The target is a bacterial protein containing a polymerase beta nucleotidyltransferase domain. Its binding site combines a partly hydrophobic helical face with neighboring loops and strands rich in acidic residues.

Target sequence: MATVPDPVNYSVQRFLAALRQRVQTAYLYGSQVRGTATEWSDIDVAVVSLDFSADLFEERLRLMRLAAQIDDRIEPHPFTPEDFNDTDPLVSEIRRTGVRIA

Starting minibinder, 94 residues: MKLEIDDEEDVDELWEKLIEEVKVDPDALKEVMEEVVAKFLEILPKFNEEESKYLKRRFRLKLLEELYKFGDDLDKDDLEEAYKKLERLIREER

Modelled complex:
Amino acid sequence: MATVPDPVNYSVQRFLAALRQRVQTAYLYGSQVRGTATEWSDIDVAVVSLDFSADLFEERLRLMRLAAQIDDRIEPHPFTPEDFNDTDPLVSEIRRTGVRIA
Amino acid sequence: MKLEIDDEEDVDELWEKLIEEVKVDPDALKEVMEEVVAKFLEILPKFNEEESKYLKRRFRLKLLEELYKFGDDLDKDDLEEAYKKLERLIREER
């Protein structure tokens, strides 16, 4: 039924609310949007923010640790707006198949 | 090798066992990590879907932590590229 709360959405919104950075936009992608997800599947979340530093390696580690505290299925992928462009094959996939959630 | 998986402690133990089996130059961090990932992928088929998905998630986090901890001498862009390559090898849904 369309009005029943989605547990995946609840976890993702808690994660986004816990971020220190202001979210410019965010996408759900991967198995959750392709309809192939099981109970144990990753919840792939792309987060685009001007507040991420150029050290995306450290930012990713920080986000993965935060996600593990909230729902360890969440797999966050940080981008700056500059990095969120079509030269990255992952960005192309997200833009083609992702669902905007912020 | 036989592992019983229950949580974070088992992943750390798995990592240590795999790293001990690596025979490349320890100064070649990227090559060490590639070999560890290859060995992880060799044992992964022993597990059911639930266990495999859990192990993949925990192993990716562990890999990121180890690269960060021991990669101080590497360019951050090189570390990110190495992580993305290894992450892709682990994730079958990409």

The binder meets this site with its third and fourth helices. No binding measurements enter this account, and every structure and outcome is a prediction. Each mutant is compared with the parent sequence, meaning the best design up to that point.

## Positions 64, 67 and 87

What follows from Leu64→Phe and Leu67→Val in binder helix 3, together with Glu87→Gln in helix 4?

Computed binding goes down. Binder Leu64 lies against target Phe57, Arg60, Leu61 and Met64, whereas phenylalanine misses Met64. Val67 still touches target Phe57, and Gln87 removes a like-charge pairing with target Glu75. Binder Glu65 also stops packing against target Arg65. Poorer packing may outweigh the relief of repulsion, though no single substitution can be blamed.

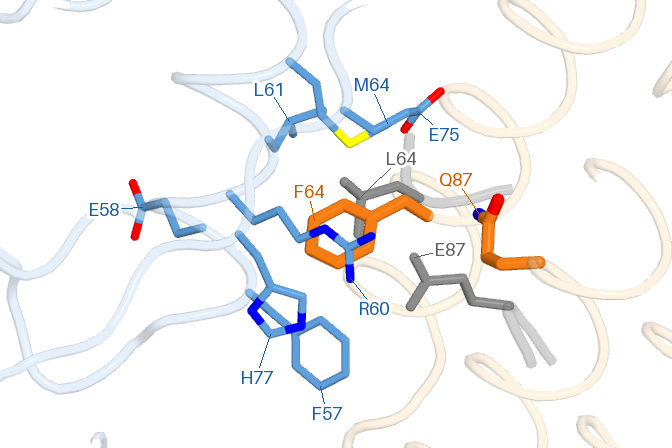
Leu64→Phe and Glu87→Gln, with old side chains in gray, new ones in orange, and target residues including Phe57, Met64 and Glu75 in blue. Dashes in these pictures mark polar contacts in a single prediction; only those that persist from model to model count as bonds in the text.

## Position 65

How does Glu65→Gln in helix 3 fare?

The mutant is a poorer predicted binder. Both side chains rest on target Leu61, but only glutamate also packs against target Arg65 and forms a salt bridge with it. Since glutamine is nearly the same size, the missing charge is the likely cause.

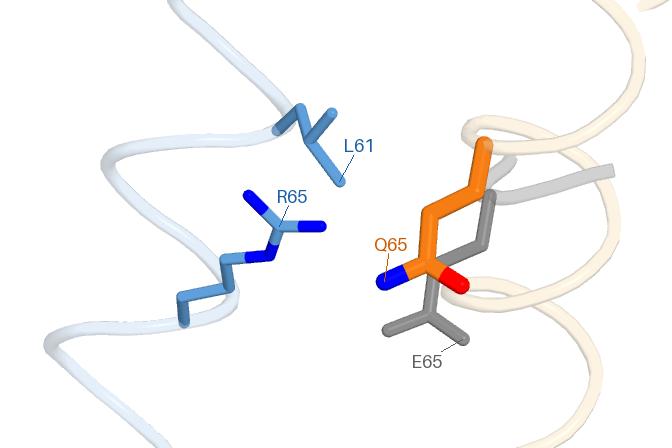
Glu65→Gln beside target Leu61 and Arg65.

## Positions 49, 60 and 64

What happens when helix 3 takes Glu49→Ser, Arg60→Phe and Leu64→Glu?

Predicted binding is greatly reduced, and the binder can no longer be placed reliably. In the parent sequence, Glu49 hydrogen-bonds to target Thr38, binder Arg60 pairs with target Asp42 and Glu75, and Leu64 covers the helical face. Removing salt bridges while pushing a carboxylate toward nonpolar side chains is plausibly costly, but the effects cannot be separated.

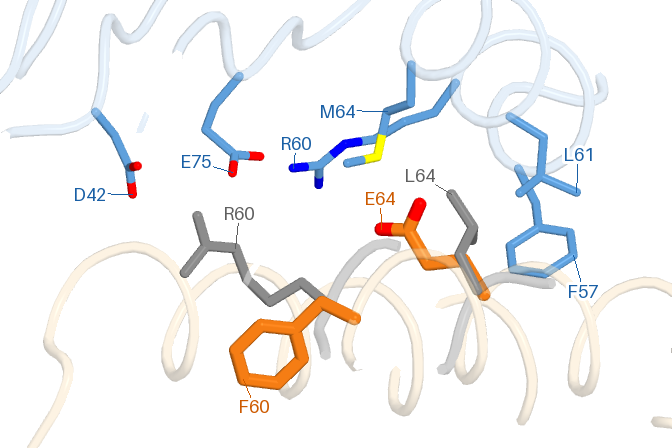
Leu64→Glu and Arg60→Phe with target Asp42, Phe57, Arg60, Leu61, Met64 and Glu75.

## Position 83

What does Tyr83→His do in helix 4?

It is disfavored by the calculation. Tyrosine spans target Phe57 and Arg60, while histidine reaches only Phe57. The smaller ring probably covers too little of this surface.

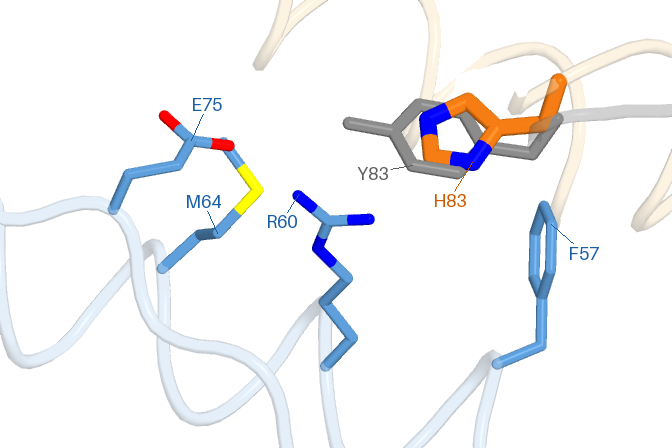
Tyr83→His near target Phe57, Arg60, Met64 and Glu75.

## Positions 53, 67 and 84

How do Lys53→Arg and Leu67→Ile in helix 3 combine with Lys84→Tyr in helix 4?

Predicted binding is essentially unchanged. Arg53 stays on target Trp40 and adds a salt bridge to Asp72. Ile67 retains target Phe57, which Tyr84 also touches, replacing a lysine that sits near the like-charged target Arg60.

Meanwhile binder Arg57 shifts toward target Met64 and Ile74, giving up its Trp40 backbone hydrogen bond, Asp42 salt bridge and Arg73 contact. Gains and losses may cancel, and the substitutions are not kept.

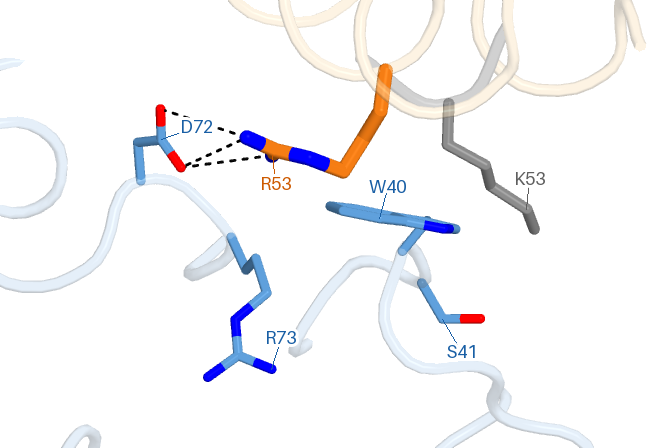
Lys53→Arg with target Trp40, Ser41, Asp72 and Arg73.

## Positions 57, 64 and 65

What is the effect of Arg57→Ala, Leu64→Asp and Glu65→Leu, all in helix 3?

Computed binding goes down sharply, leaving no trustworthy model of the complex. Alanine cannot reproduce binder Arg57's hydrogen bonds to the target backbone at Trp40 and Asp72, or its salt bridge to Asp42. Leucine cannot pair with the charge of target Arg65, and position 64 again brings an acid to a largely nonpolar patch. Any of these could contribute.

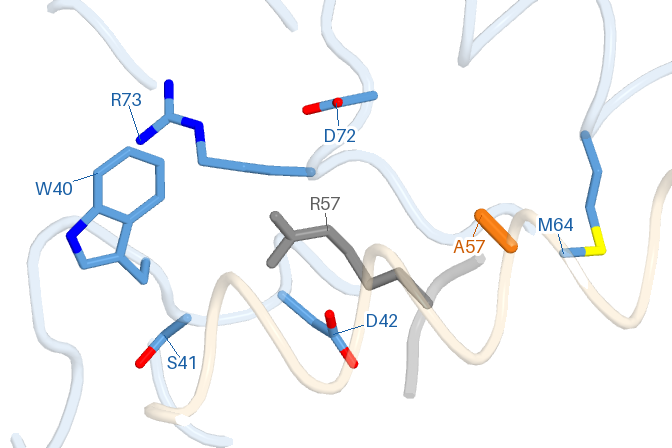
Arg57→Ala, with the mutant laid onto the parent sequence's pose, near target Trp40, Asp42, Asp72 and Arg73.

## Position 71

How does the design respond to Gly71→Arg in helix 3?

Predicted binding is improved, and Arg71 enters the parent sequence. Neither residue makes a lasting contact with the target, so contacts do not explain the gain. One possibility is that arginine, a better helix former than glycine, steadies the binder itself.

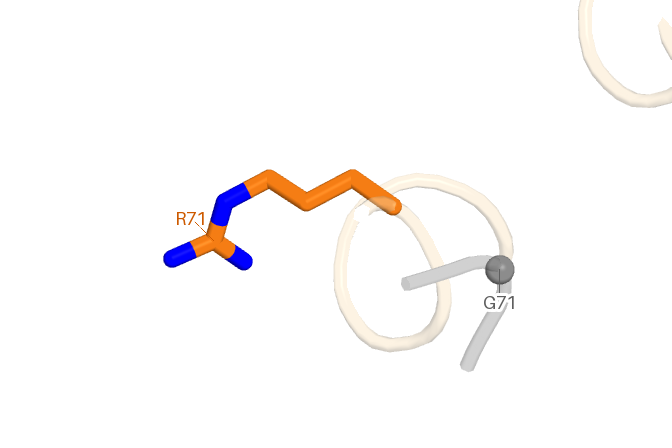
Gly71→Arg, with no target residue near enough to be drawn.

## Positions 76 and 91

What comes of Lys76→Arg and Arg91→Trp in helix 4?

The pair is computed to be unfavorable. Arg76 preserves lysine's packing and salt bridge with target Asp55. Trp91 merely leans on target Asp42, where arginine forms salt bridges with Asp42 and Asp44. Binder Glu49 and Arg57 also lose hydrogen bonds to target Thr38 and the Asp72 backbone, respectively. The lost charge at position 91 is the likelier cause, although it is not tested alone.

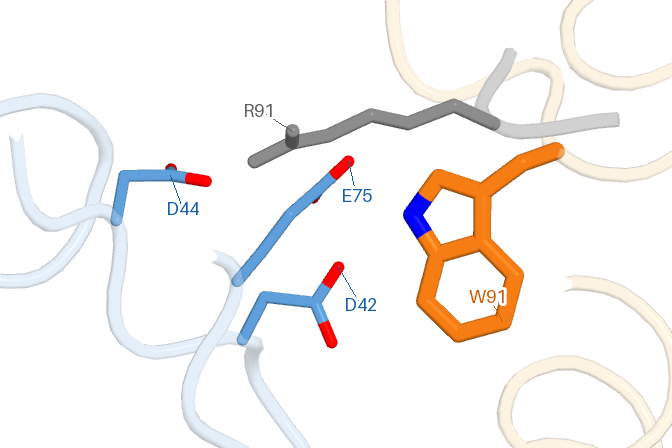
Arg91→Trp beside target Asp42, Asp44 and Glu75.

## Position 76

What does Lys76→Met in helix 4 do on its own?

Computed binding stays about level, and lysine remains. Methionine forfeits the salt bridge to target Asp55 but still lies against that residue and also reaches target Phe57. Either the new packing compensates or the salt bridge is worth little.

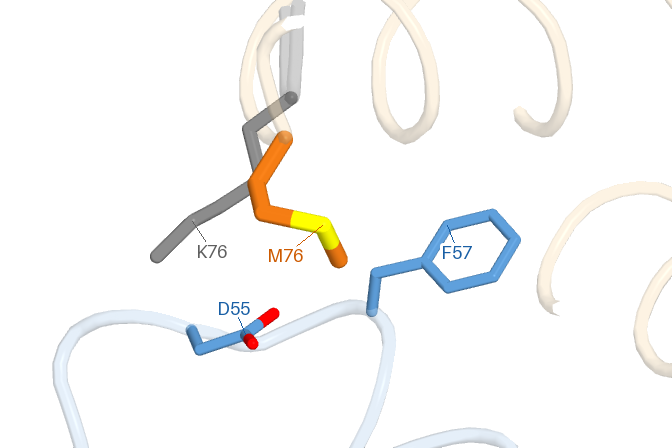
Lys76→Met with target Asp55 and Phe57.

## Position 68

How does Tyr68→Val in helix 3 compare with the parent sequence?

Predicted binding is reduced. Tyrosine covers target Phe57, Glu58 and Leu61 and hydrogen-bonds to Glu58. Valine keeps the hydrophobic partners but loses Glu58 entirely, suggesting that the ring's reach and hydroxyl matter. The salt bridge to target Arg60 also passes from binder Glu80 to Glu87.

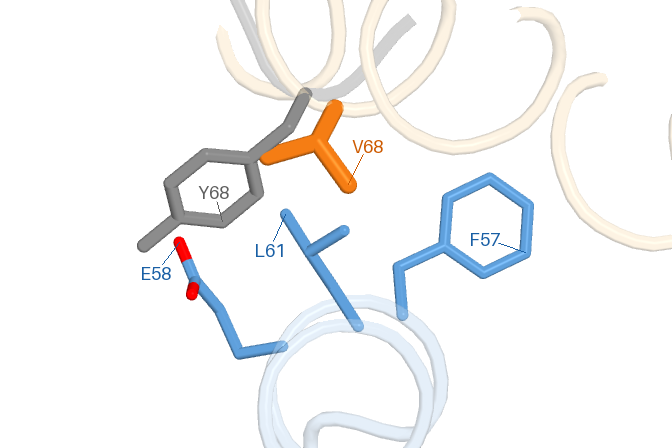
Tyr68→Val near target Phe57, Glu58 and Leu61.

## Position 50

What results from Glu50→Asp in helix 3?

The calculation disfavors it. Either acid touches target Trp40, but with aspartate the neighboring binder Glu49 loses its hydrogen bond to target Thr38. The shorter side chain, also less suited to a helix, may alter how this stretch meets the target loop.

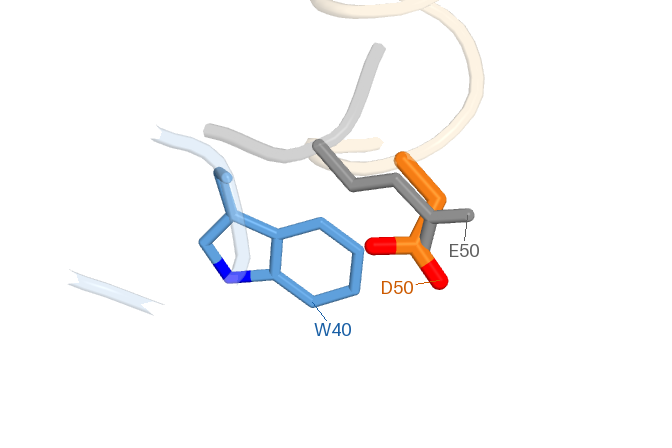
Glu50→Asp beside target Trp40.

## Positions 50, 60 and 61

Where do Glu50→Met, Arg60→Lys and Leu61→Val in binder helix 3 lead?

They give a poorer predicted binder. Met50 and Val61 maintain the contacts with target Trp40 and Met64, respectively. Lys60 touches target Met64 and pairs with Glu75, but no longer with Asp42, and binder Arg91 trades its Asp42 salt bridge for Glu75. Arginine's broad guanidinium group may span neighboring acids better than lysine's amine, though the other substitutions could share the blame.

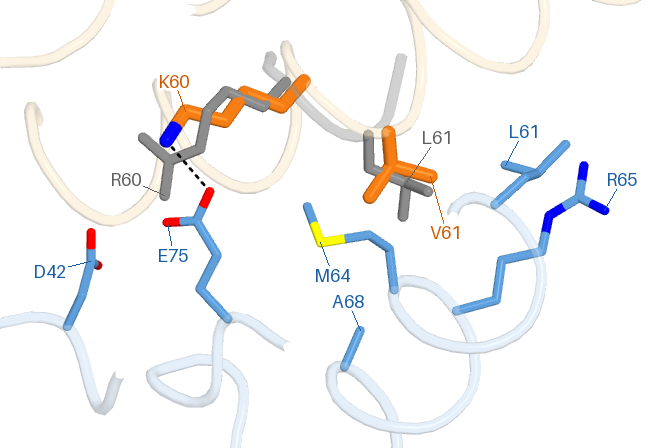
Arg60→Lys and Leu61→Val among target residues including Asp42, Met64, Arg65 and Glu75.

## Position 57

What happens with Arg57→Tyr in helix 3?

Computed binding goes down. Arginine forms salt bridges with target Asp42 and Asp72 and hydrogen-bonds to the backbone of Trp40 and Asp72. Tyrosine instead bonds to the target backbone at Met64 and Ile74 and rests against Met64, Ala68 and Asp72. Binder Glu49 switches from target Thr38 to Trp40, and binder Glu80 loses its salt bridge to target Arg60. The new contacts apparently cannot replace a positive charge between acidic loops.

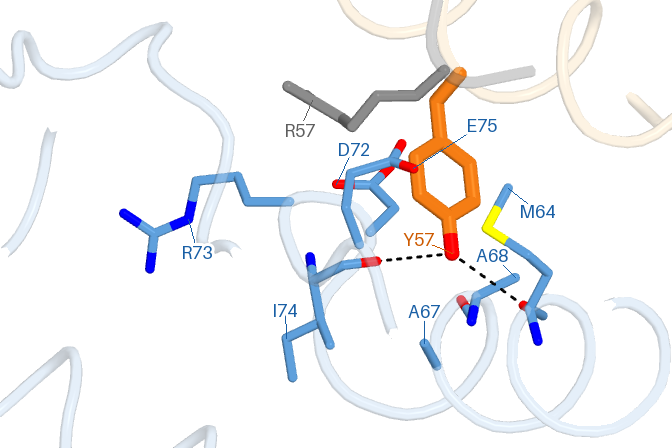
Arg57→Tyr with target residues including Met64, Ala68, Asp72 and Ile74.

## Positions 50, 53 and 80

How do Glu50→Lys and Lys53→Gln in helix 3 fare alongside Glu80→Thr in helix 4?

This mutant is a better predicted binder and becomes the parent sequence. Positions 50 and 53 both stay against target Trp40. Thr80 only grazes target Phe57, and binder Glu87 takes over Glu80's salt bridge to target Arg60, which binder Tyr83 no longer touches. These contacts offer no clear reason for the gain, so the credit belongs to the set.

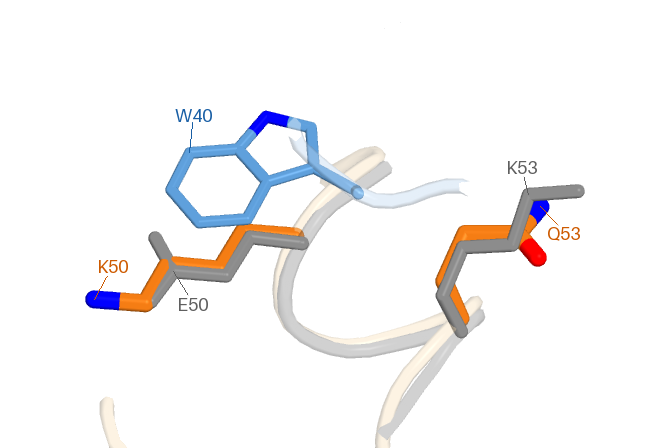
Lys53→Gln and Glu50→Lys beside target Trp40.

## Positions 64 and 76

What is the effect of Leu64→His in helix 3 with Lys76→Ser in helix 4?

Computed binding goes up, and both substitutions are carried forward. His64 keeps leucine's contacts with target Phe57, Arg60, Leu61 and Met64 and adds a hydrogen bond to the Phe57 backbone. Lys76 by now only brushes target Asp55, whereas serine sits against it and hydrogen-bonds both to it and to the Phe57 backbone. Binder Glu65 also gains contact with target Leu61. The added hydrogen bonds plausibly help, but this mutant does not separate the two substitutions.

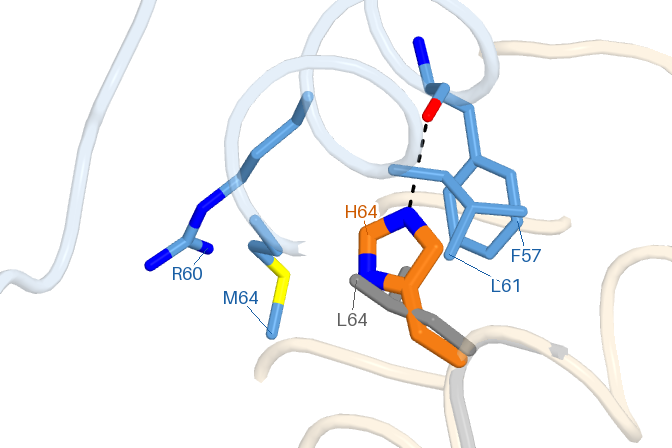
Leu64→His with target Phe57, Arg60, Leu61 and Met64.

## Position 64

What follows from His64→Ala in helix 3?

Predicted binding is roughly unchanged, and histidine stays. Alanine touches only target Met64. Binder Ser76 gains a hydrogen bond to the target Leu56 backbone and binder Tyr83 extends over target Arg60 and Met64, while binder Glu87 loses its salt bridge. Histidine's contacts thus seem dispensable, perhaps because other residues compensate.

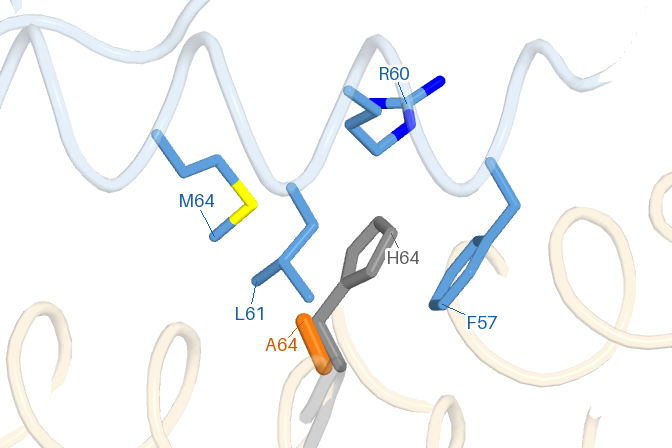
His64→Ala near target Phe57, Arg60, Leu61 and Met64.

## The design and its target

The best design overall carries Glu50→Lys, Lys53→Gln, Leu64→His, Gly71→Arg, Lys76→Ser and Glu80→Thr. It is a far better predicted binder than the starting design, with a confidently modelled interface.

Final sequence: MKLEIDDEEDVDELWEKLIEEVKVDPDALKEVMEEVVAKFLEILPKFNEKESQYLKRRFRLKLHEELYKFRDDLDSDDLTEAYKKLERLIREER

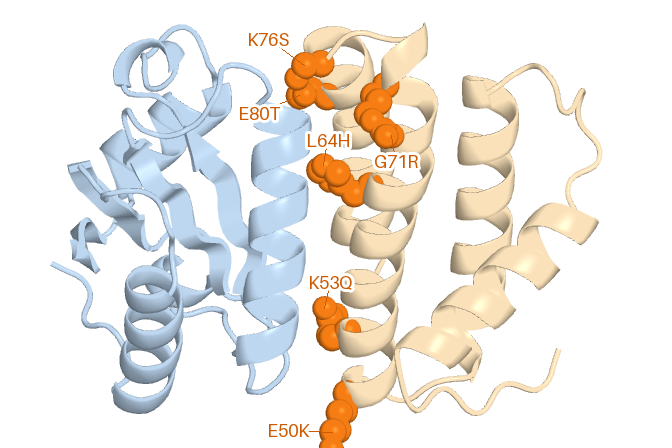
The whole final complex, with the target in pale blue, the binder in pale orange, and side chains that differ from the start as orange spheres.

Opposite the target's acidic Asp42, Asp44, Asp72 and Glu75, the predictions favor arginines at binder positions 57, 60 and 91, although only position 57 is tested alone. Along the helical face, they favor binder Tyr68 and Tyr83 around target Phe57, and binder Glu65 opposite target Arg65. Smaller replacements for those tyrosines, or a neutral one for that glutamate, reduce computed binding.

Binder position 64 accepts leucine, histidine or alanine, while acids there appear in both of the most strongly disfavored mutants and are best avoided. Ser76, hydrogen-bonding to target Asp55, is favored together with His64. Beside target Trp40, binder Lys50 and Gln53 are favored in combination with Thr80, whereas aspartate at position 50 is disfavored. Away from direct contact, the predictions prefer arginine to glycine at binder position 71.